A patch of greasy side chains ringed by charges poses a double problem: a binder must cover the hydrocarbon without stranding polar groups away from water. The lichenan-specific phosphotransferase enzyme IIB component from Clostridium presented such a site, built mostly from helices. The structures and binding outcomes described here were all calculated, and none was measured.

Target sequence: MVKIILFCGAGISSSILATRMREAARKMHIELSVEAYPENGFEKYLNDADAVLLGPQIRYLHDKLKKICMEKRIPVDIISNTDYGMMKAENILNLVLRLIDNNKENHI

Starting antibody Fv, numbered sequentially along each chain: VH: QVQLVQSGAEVKKPGSSVKVSCKTSGGSFSIYFYNWVRQAPGQGPEWMGRVFRVLDTTNYAQKFQGRITITADKSTSTAYMELSSLTSEDTAIYYCARALYPNGNYVLDYWGQGTLVTVSS VL: QSVLTQPPSASGTPGQRVTISCSGSSSNIGDEAVNWYQHLPGTAPKLLMSSSRPHPSGVPARFSGSKSGTSASLAISGLRSEDEADYYCASFDDSLNSWVFGGGTKLTVL

Backbone model:
Amino acid sequence: MVKIILFCGAGISSSILATRMREAARKMHIELSVEAYPENGFEKYLNDADAVLLGPQIRYLHDKLKKICMEKRIPVDIISNTDYGMMKAENILNLVLRLIDNNKENHI
Amino acid sequence: QVQLVQSGAEVKKPGSSVKVSCKTSGGSFSIYFYNWVRQAPGQGPEWMGRVFRVLDTTNYAQKFQGRITITADKSTSTAYMELSSLTSEDTAIYYCARALYPNGNYVLDYWGQGTLVTVSS
Amino acid sequence: QSVLTQPPSASGTPGQRVTISCSGSSSNIGDEAVNWYQHLPGTAPKLLMSSSRPHPSGVPARFSGSKSGTSASLAISGLRSEDEADYYCASFDDSLNSWVFGGGTKLTVL
Repeated sequence: MVKIILFCGAGISSSILATRMREAARKMHIELSVEAYPENGFEKYLNDADAVLLGPQIRYLHDKLKKICMEKRIPVDIISNTDYGMMKAENILNLVLRLIDNNKENHI
Repeated sequence: QVQLVQSGAEVKKPGSSVKVSCKTSGGSFSIYFYNWVRQAPGQGPEWMGRVFRVLDTTNYAQKFQGRITITADKSTSTAYMELSSLTSEDTAIYYCARALYPNGNYVLDYWGQGTLVTVSS
Repeated sequence: QSVLTQPPSASGTPGQRVTISCSGSSSNIGDEAVNWYQHLPGTAPKLLMSSSRPHPSGVPARFSGSKSGTSASLAISGLRSEDEADYYCASFDDSLNSWVFGGGTKLTVL
């Protein structure tokens, strides 16, 4: 099962977004998990992640997280303000799928 | 305009394997789902399985479990279906079909022209 | 035997309206979209419509679809000789975790 880690800062919005993303994946008949965590101590969640998404509110962590994830070959990207604010789960799922697909291309 | 072009017709002996190719051309090459459907003479279409290229995950119809393999190669924009342990009941026209996310992941919107596989003793 | 049920044939004269039925179950048409394909032997099947999508721009407006409960219908108004083809309904089936199809309807234009 493919594992997506979502860091969005504290709040109920990230939990709702993760739920909507899981629903979108189910409609595609894809087995994939999305788990949302606070950004505190984010390193402990990376060992089995297939991709990481950042909420726009914690964009300042992107450079740091990208360096750590590059060593583990885990792709990372930031959710746009529009998609996060409007909870566009299907757009965000497409973003992460493109991210995973492009990461596979980079290993060839 | 998206096109799916399949490999040519094949004649096979019982017990052998066949591998059919499906090359995508035109439009976007970001095809996430390749599906395979066959139609035997006098029968309706029968879904065989799919590959989700992004995660390299497959789903196969129960009937074909253990003797079907579906793969995809992004670099050549080509999907493959291999069916082993062929019998005369596997004589059919084999089609590939795609679905796209987000606008096409629930619909097989473009199909290949079909590949006739004849299994004769 | 096909999971979805269609009449094996249908016919009409030019200008008439013809309907093709498709019967399924709660695990497919009842819960999932229904799709219709036009197929001329020797060619790729063509998607005419899906109940989950707006009418496709490349499909004449005289083709229309409807869905009610576990059944669906394709209607062709203003029938033309070029509409002579095989027509298939399809749906995803949640209990089989598979795409399922009708046996097809051969449409003859008299």

In the starting model, heavy F33, F52, V54 and L55 covered target V2, M28, I30, L97 and I100, while heavy R53, D56 and K74 paired with charges on the target's terminal helix. Each variant was built on the best design so far, the incumbent, and compared with it.

Heavy R50Y+R53H+Y106L was predicted neither to help nor to hurt binding. Heavy position 50 lost its hydrogen bonds to the backbone of target M28 and H29, and heavy 53 lost its salt bridge to target D101 while keeping a backbone hydrogen bond to target K104. Heavy L106 found no steady partner. Neither arginine appeared indispensable, but the starting design stayed.

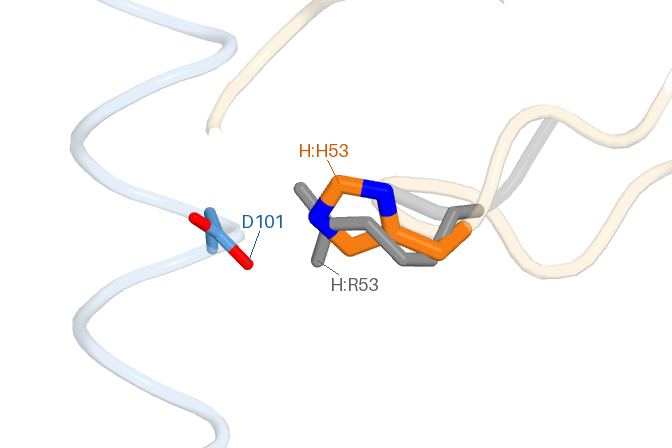
Heavy R53H near target D101, with the old side chain gray, the new one orange and the target blue. Dashes in these pictures mark polar contacts in a single prediction; the text counts only contacts that most of the models share.

For heavy T57Q+Y101F+Y106L, the computed result was a gain, and it became the incumbent. In CDR-H2, heavy Q57 reached target E31 and hydrogen-bonded to its backbone, which threonine had not done. In CDR-H3, heavy F101 stayed on target M28 but traded polar E90 and N94 for L93 and L97, plausible company for a ring without a hydroxyl. Heavy L106 settled against target M28. The comparison could not apportion credit.

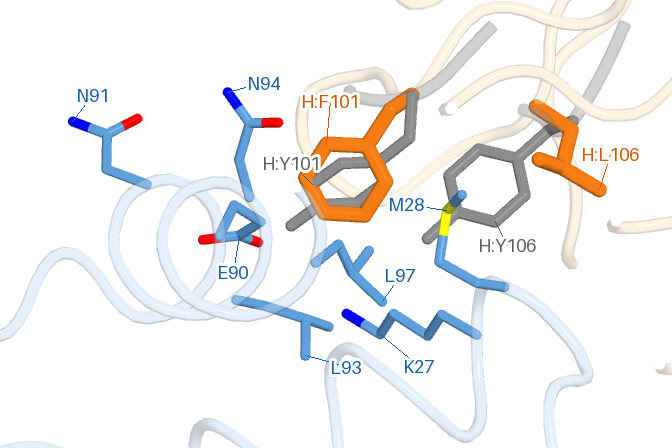
Heavy Y101F+Y106L with target M28, E90, L93, N94 and L97.

With heavy I31Q+R50T and light E32S in place, the target was engaged worse in the model. Heavy I31, in CDR-H1, had rested on target L97 and R98; polar glutamine kept only R98. Heavy T50 lacked the arginine's hydrogen bonds, and light S32 gave up a glancing contact with target H29.

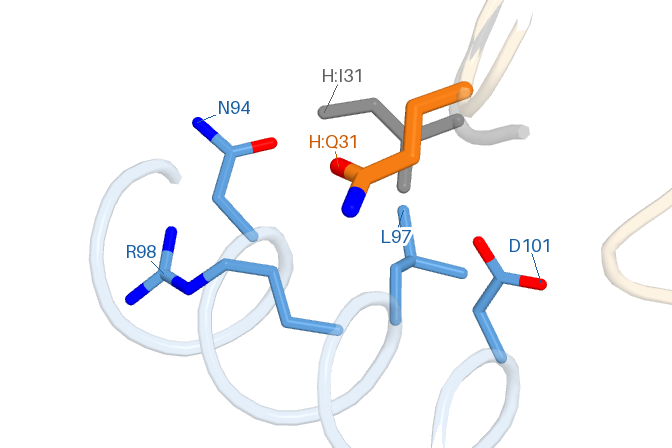
Heavy I31Q beside target L97 and R98.

Heavy R50W was expected to track the incumbent closely and was not adopted. Tryptophan lay against target H29 instead of hydrogen-bonding to the backbone there, perhaps an even exchange.

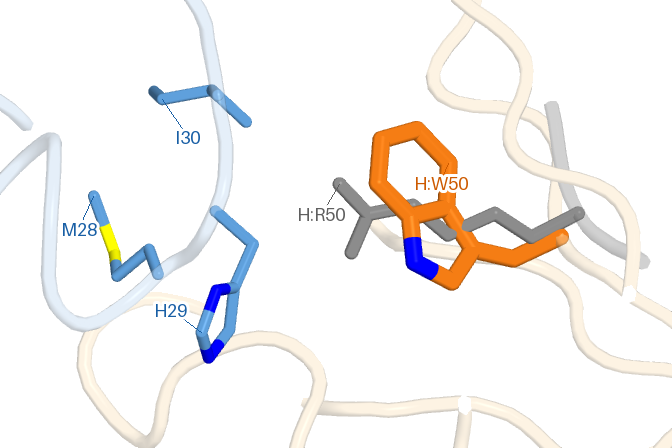
Heavy R50W near target M28, H29 and I30.

Heavy S30K+L55D+F101Y hurt predicted binding severely. The complex could not be placed reliably, so the new contacts were unknown. Heavy S30 had hydrogen-bonded to target D101, and heavy L55 had nestled among target V2, I30, L97 and I100. Putting a carboxylate among those hydrocarbons was a likely cost, though not an isolated one.

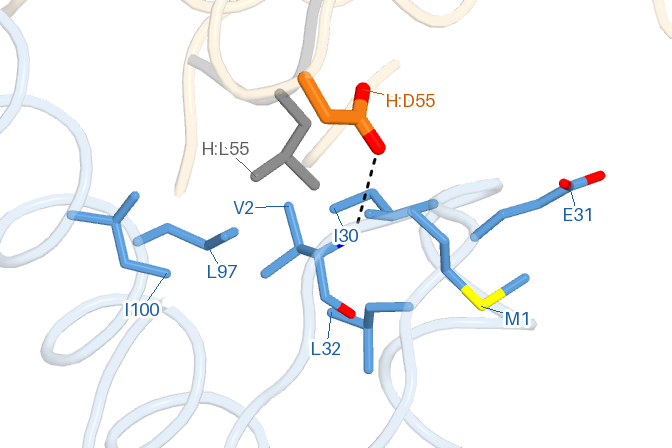
Heavy L55D with target V2, I30, L97 and I100.

The modelled result for light E32N+P54S was a gain, and both replacements were kept. Light N32, in CDR-L1, hydrogen-bonded to target K27, whereas glutamate had only grazed target H29. Light D31 also bonded to K27, and light D94 and N97 gained contacts with H29. Light position 54 touched nothing steadily before or after, making asparagine the likelier contributor.

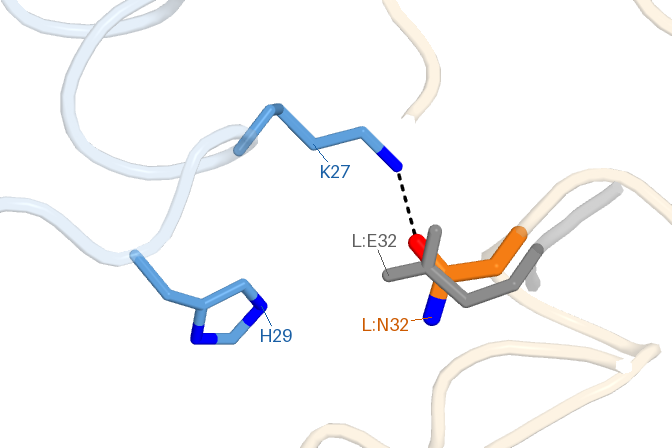
Light E32N beside target K27 and H29.

With heavy I31L and light N32H+F92Y, predicted engagement was worse. Heavy L31 kept target L97 and R98 but lost N94, and light H32 dropped the bond to target K27. Light Y92 lay on target H29 just as phenylalanine had, so suspicion fell on the other replacements.

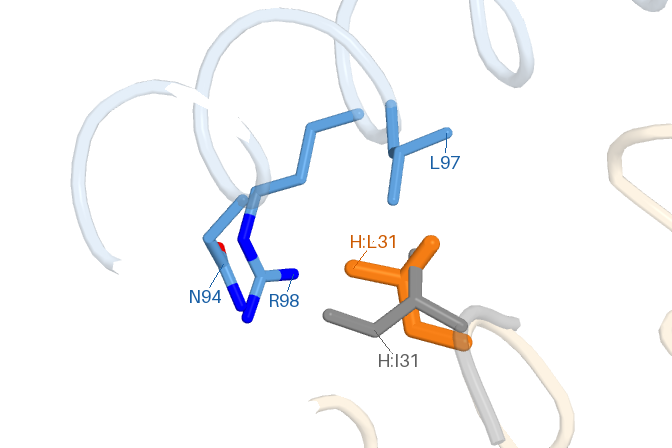
Heavy I31L with target N94, L97 and R98.

Heavy L108M was predicted to match the incumbent, which stayed. Neither side chain at this CDR-H3 position made steady contact with the target.

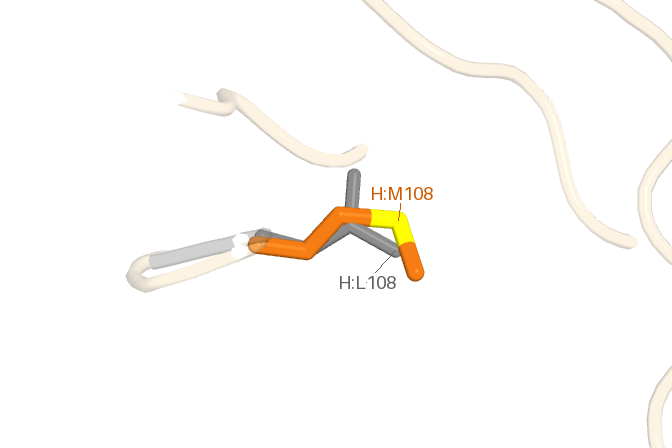
Heavy L108M, with no target residue close enough to draw.

Heavy Q57T hurt computed binding. Threonine lost both the packing against target E31 and the hydrogen bond to its backbone. This lone reversion showed that glutamine contributed in its own right, probably by carrying an amide far enough to reach the target's strand.

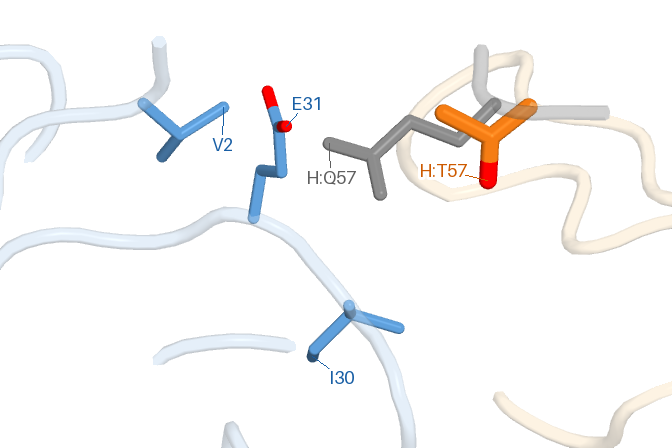
Heavy Q57T near target V2, I30 and E31.

For heavy I31Y, the predicted result was a large loss. Tyrosine still touched target L97 and R98, but contacts vanished elsewhere: heavy R53 with target K104, heavy V54 with target I100, and heavy G104 with target E90. The bulky ring may have disturbed how the neighbouring loops sat.

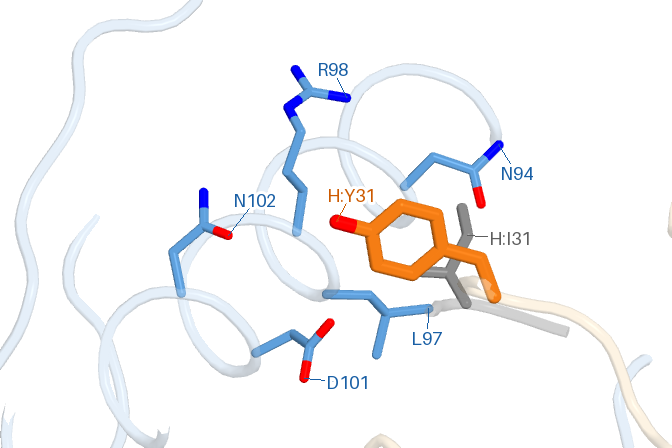
Heavy I31Y with target N94, L97, R98 and D101.

With heavy I31L+R53A+Q57E, the target was engaged far worse in the model. Heavy L31 again lost target N94, and heavy A53 let go of target D101 and K104. Heavy E57 kept the backbone bond but brought its negative charge close to that of target E31. Heavy V54 also slipped off target L97 and I100.

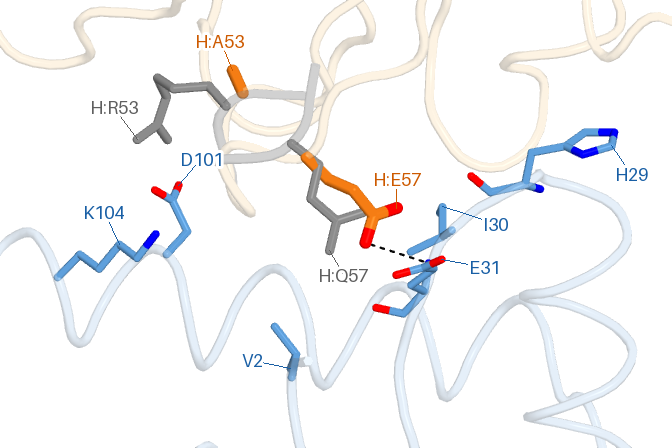
Heavy R53A+Q57E with target I30, E31, D101 and K104.

Heavy G104V with light F92M+D94L was expected to underperform the incumbent badly. The backbone of heavy G104 had hydrogen-bonded to target E90; valine lost that bond, perhaps because a branched residue could not adopt the same conformation. In CDR-L3, light M92 still met target H29, but light L94 could not reproduce aspartate's hydrogen bond to it.

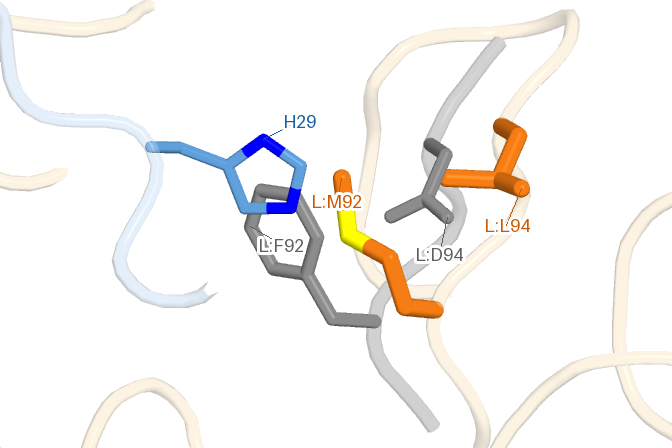
Light F92M+D94L beside target H29.

Heavy R53Y helped predicted binding and was carried forward. Arginine had formed a salt bridge with target D101, but had also held a positive charge near target K104. Tyrosine kept the backbone hydrogen bond to K104 without that repulsion, and heavy S30 now lay against target D101. Charge relief could be only part of the explanation, since histidine and alanine had brought no gain in their combinations; the larger neutral ring may also have fitted better.

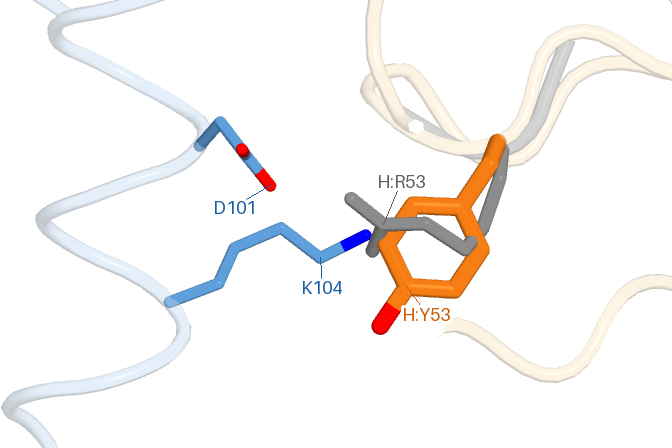
Heavy R53Y with target D101 and K104.

The computed result for heavy Y53R+Q57E+L106Y was a large loss. Heavy R53 regained the salt bridge to target D101 but lacked the backbone bond to target K104. Heavy E57 again set an acid beside target E31, and heavy Y106 lost leucine's hold on target M28.

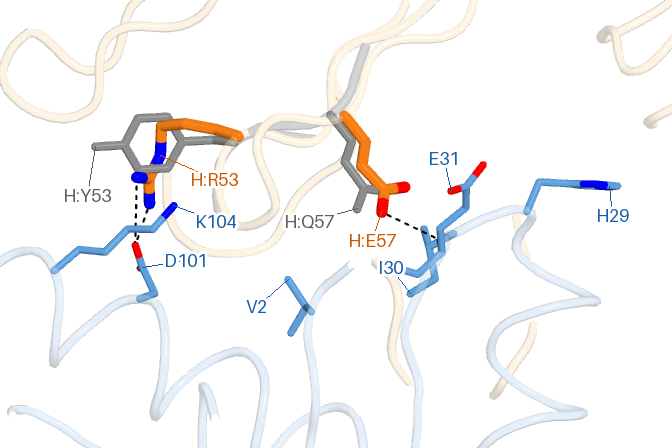
Heavy Y53R+Q57E with target E31, D101 and K104.

With heavy Q57K+L106Y and light N32H, modelled engagement was far worse. Lysine might have seemed a natural partner for target E31, yet heavy K57 made no steady contact. Heavy Y106 did rest on target M28 this time, while light H32 only brushed target K27 where asparagine had hydrogen-bonded.

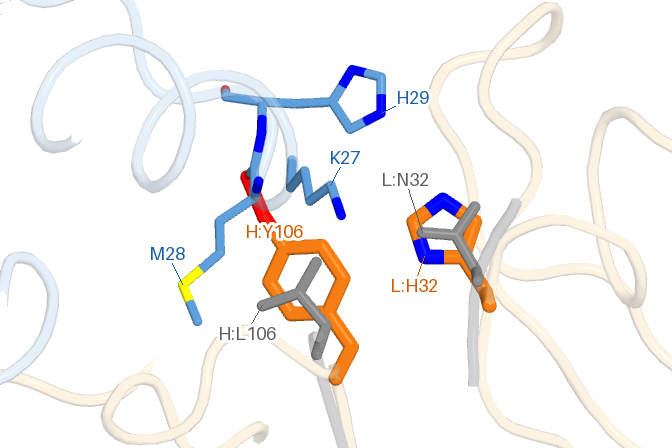
Heavy L106Y and light N32H near target K27, M28 and H29.

Heavy Q57E+N105D was predicted to fall far behind the incumbent. Heavy E57 retained the backbone bond to target E31, but its packing shifted to target I30. Heavy D105 skimmed target K27 as asparagine had, while light N32 lost its bond to that lysine. Glutamate at heavy 57 had accompanied repeated large losses, though never alone.

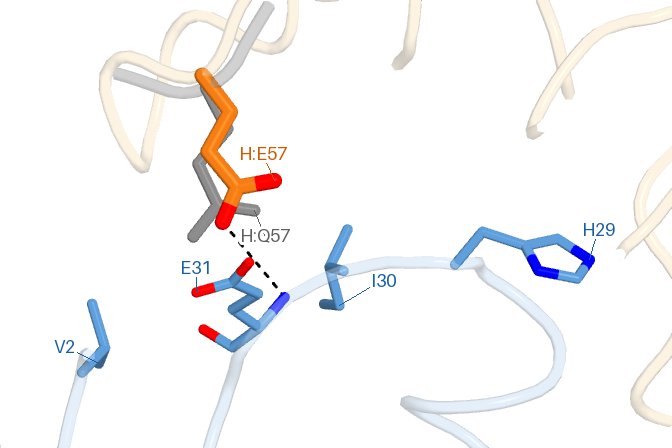
Heavy Q57E with target I30 and E31.

Heavy Y32D+P102E+N105A helped computed binding and became the incumbent. Heavy position 32 had no steady partner before or after, heavy E102 only just reached target E90, and heavy A105 gave up a faint contact with target K27. Elsewhere, heavy S28 gained a hydrogen bond to target R98 and heavy L55 recovered target I30, while light N97 lost its bond to target H29. The replaced residues' own contacts did not explain the gain.

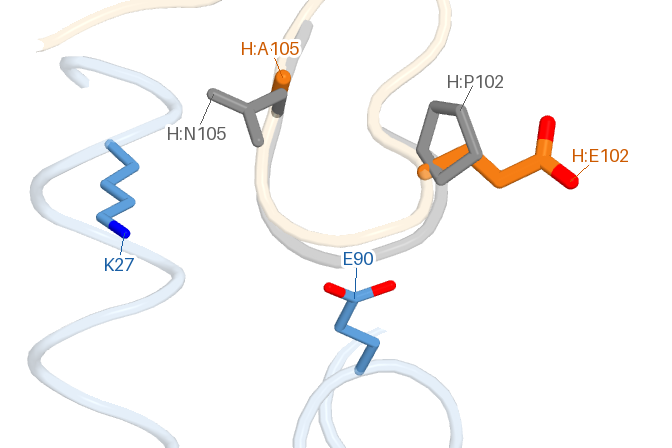
Heavy P102E+N105A near target K27 and E90.

That design was the best overall, predicted to bind far better than the start, with a confidently modelled interface. It carried heavy Y32D+R53Y+T57Q+Y101F+P102E+N105A+Y106L and light E32N+P54S.

Final sequences: VH: QVQLVQSGAEVKKPGSSVKVSCKTSGGSFSIDFYNWVRQAPGQGPEWMGRVFYVLDQTNYAQKFQGRITITADKSTSTAYMELSSLTSEDTAIYYCARALFENGALVLDYWGQGTLVTVSS VL: QSVLTQPPSASGTPGQRVTISCSGSSSNIGDNAVNWYQHLPGTAPKLLMSSSRSHPSGVPARFSGSKSGTSASLAISGLRSEDEADYYCASFDDSLNSWVFGGGTKLTVL

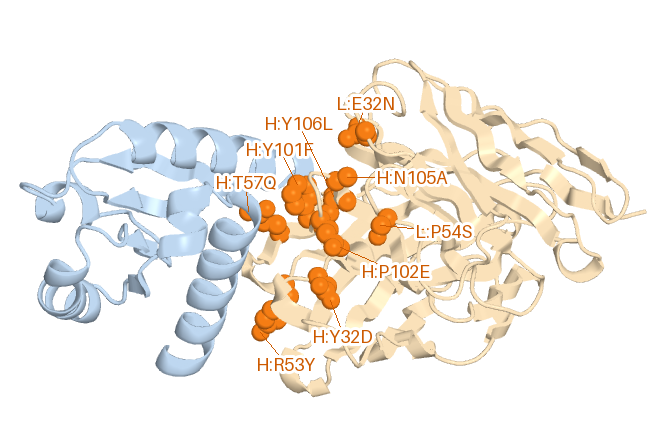
The final complex, with the target pale blue, the binder pale orange and side chains differing from the start as orange spheres.

The predictions favored a hydrophobic core, with heavy F33, F52, V54, L55, F101 and L106 covering target V2, M28, I30, L97 and I100, and isoleucine at heavy 31 against target L97 and R98. At the rim, they favored neutral side chains at two positions: tyrosine at heavy 53 beside target K104, and glutamine at heavy 57 reaching the backbone of target E31. Heavy S28, S30 and K74 met the charged helix, heavy G104 bonded to target E90, and light F92 and D94 held target H29. Asparagine at light 32 came with a gain, although its bond to target K27 was absent from the final interface. Heavy 50 tolerated tryptophan and heavy 108 methionine.

The clearest things to avoid were tyrosine at heavy 31 and threonine at heavy 57. On the weaker evidence of combined replacements, the predictions also discouraged a charge at heavy 55 or 57, valine at heavy 104, histidine at light 32 and leucine at light 94.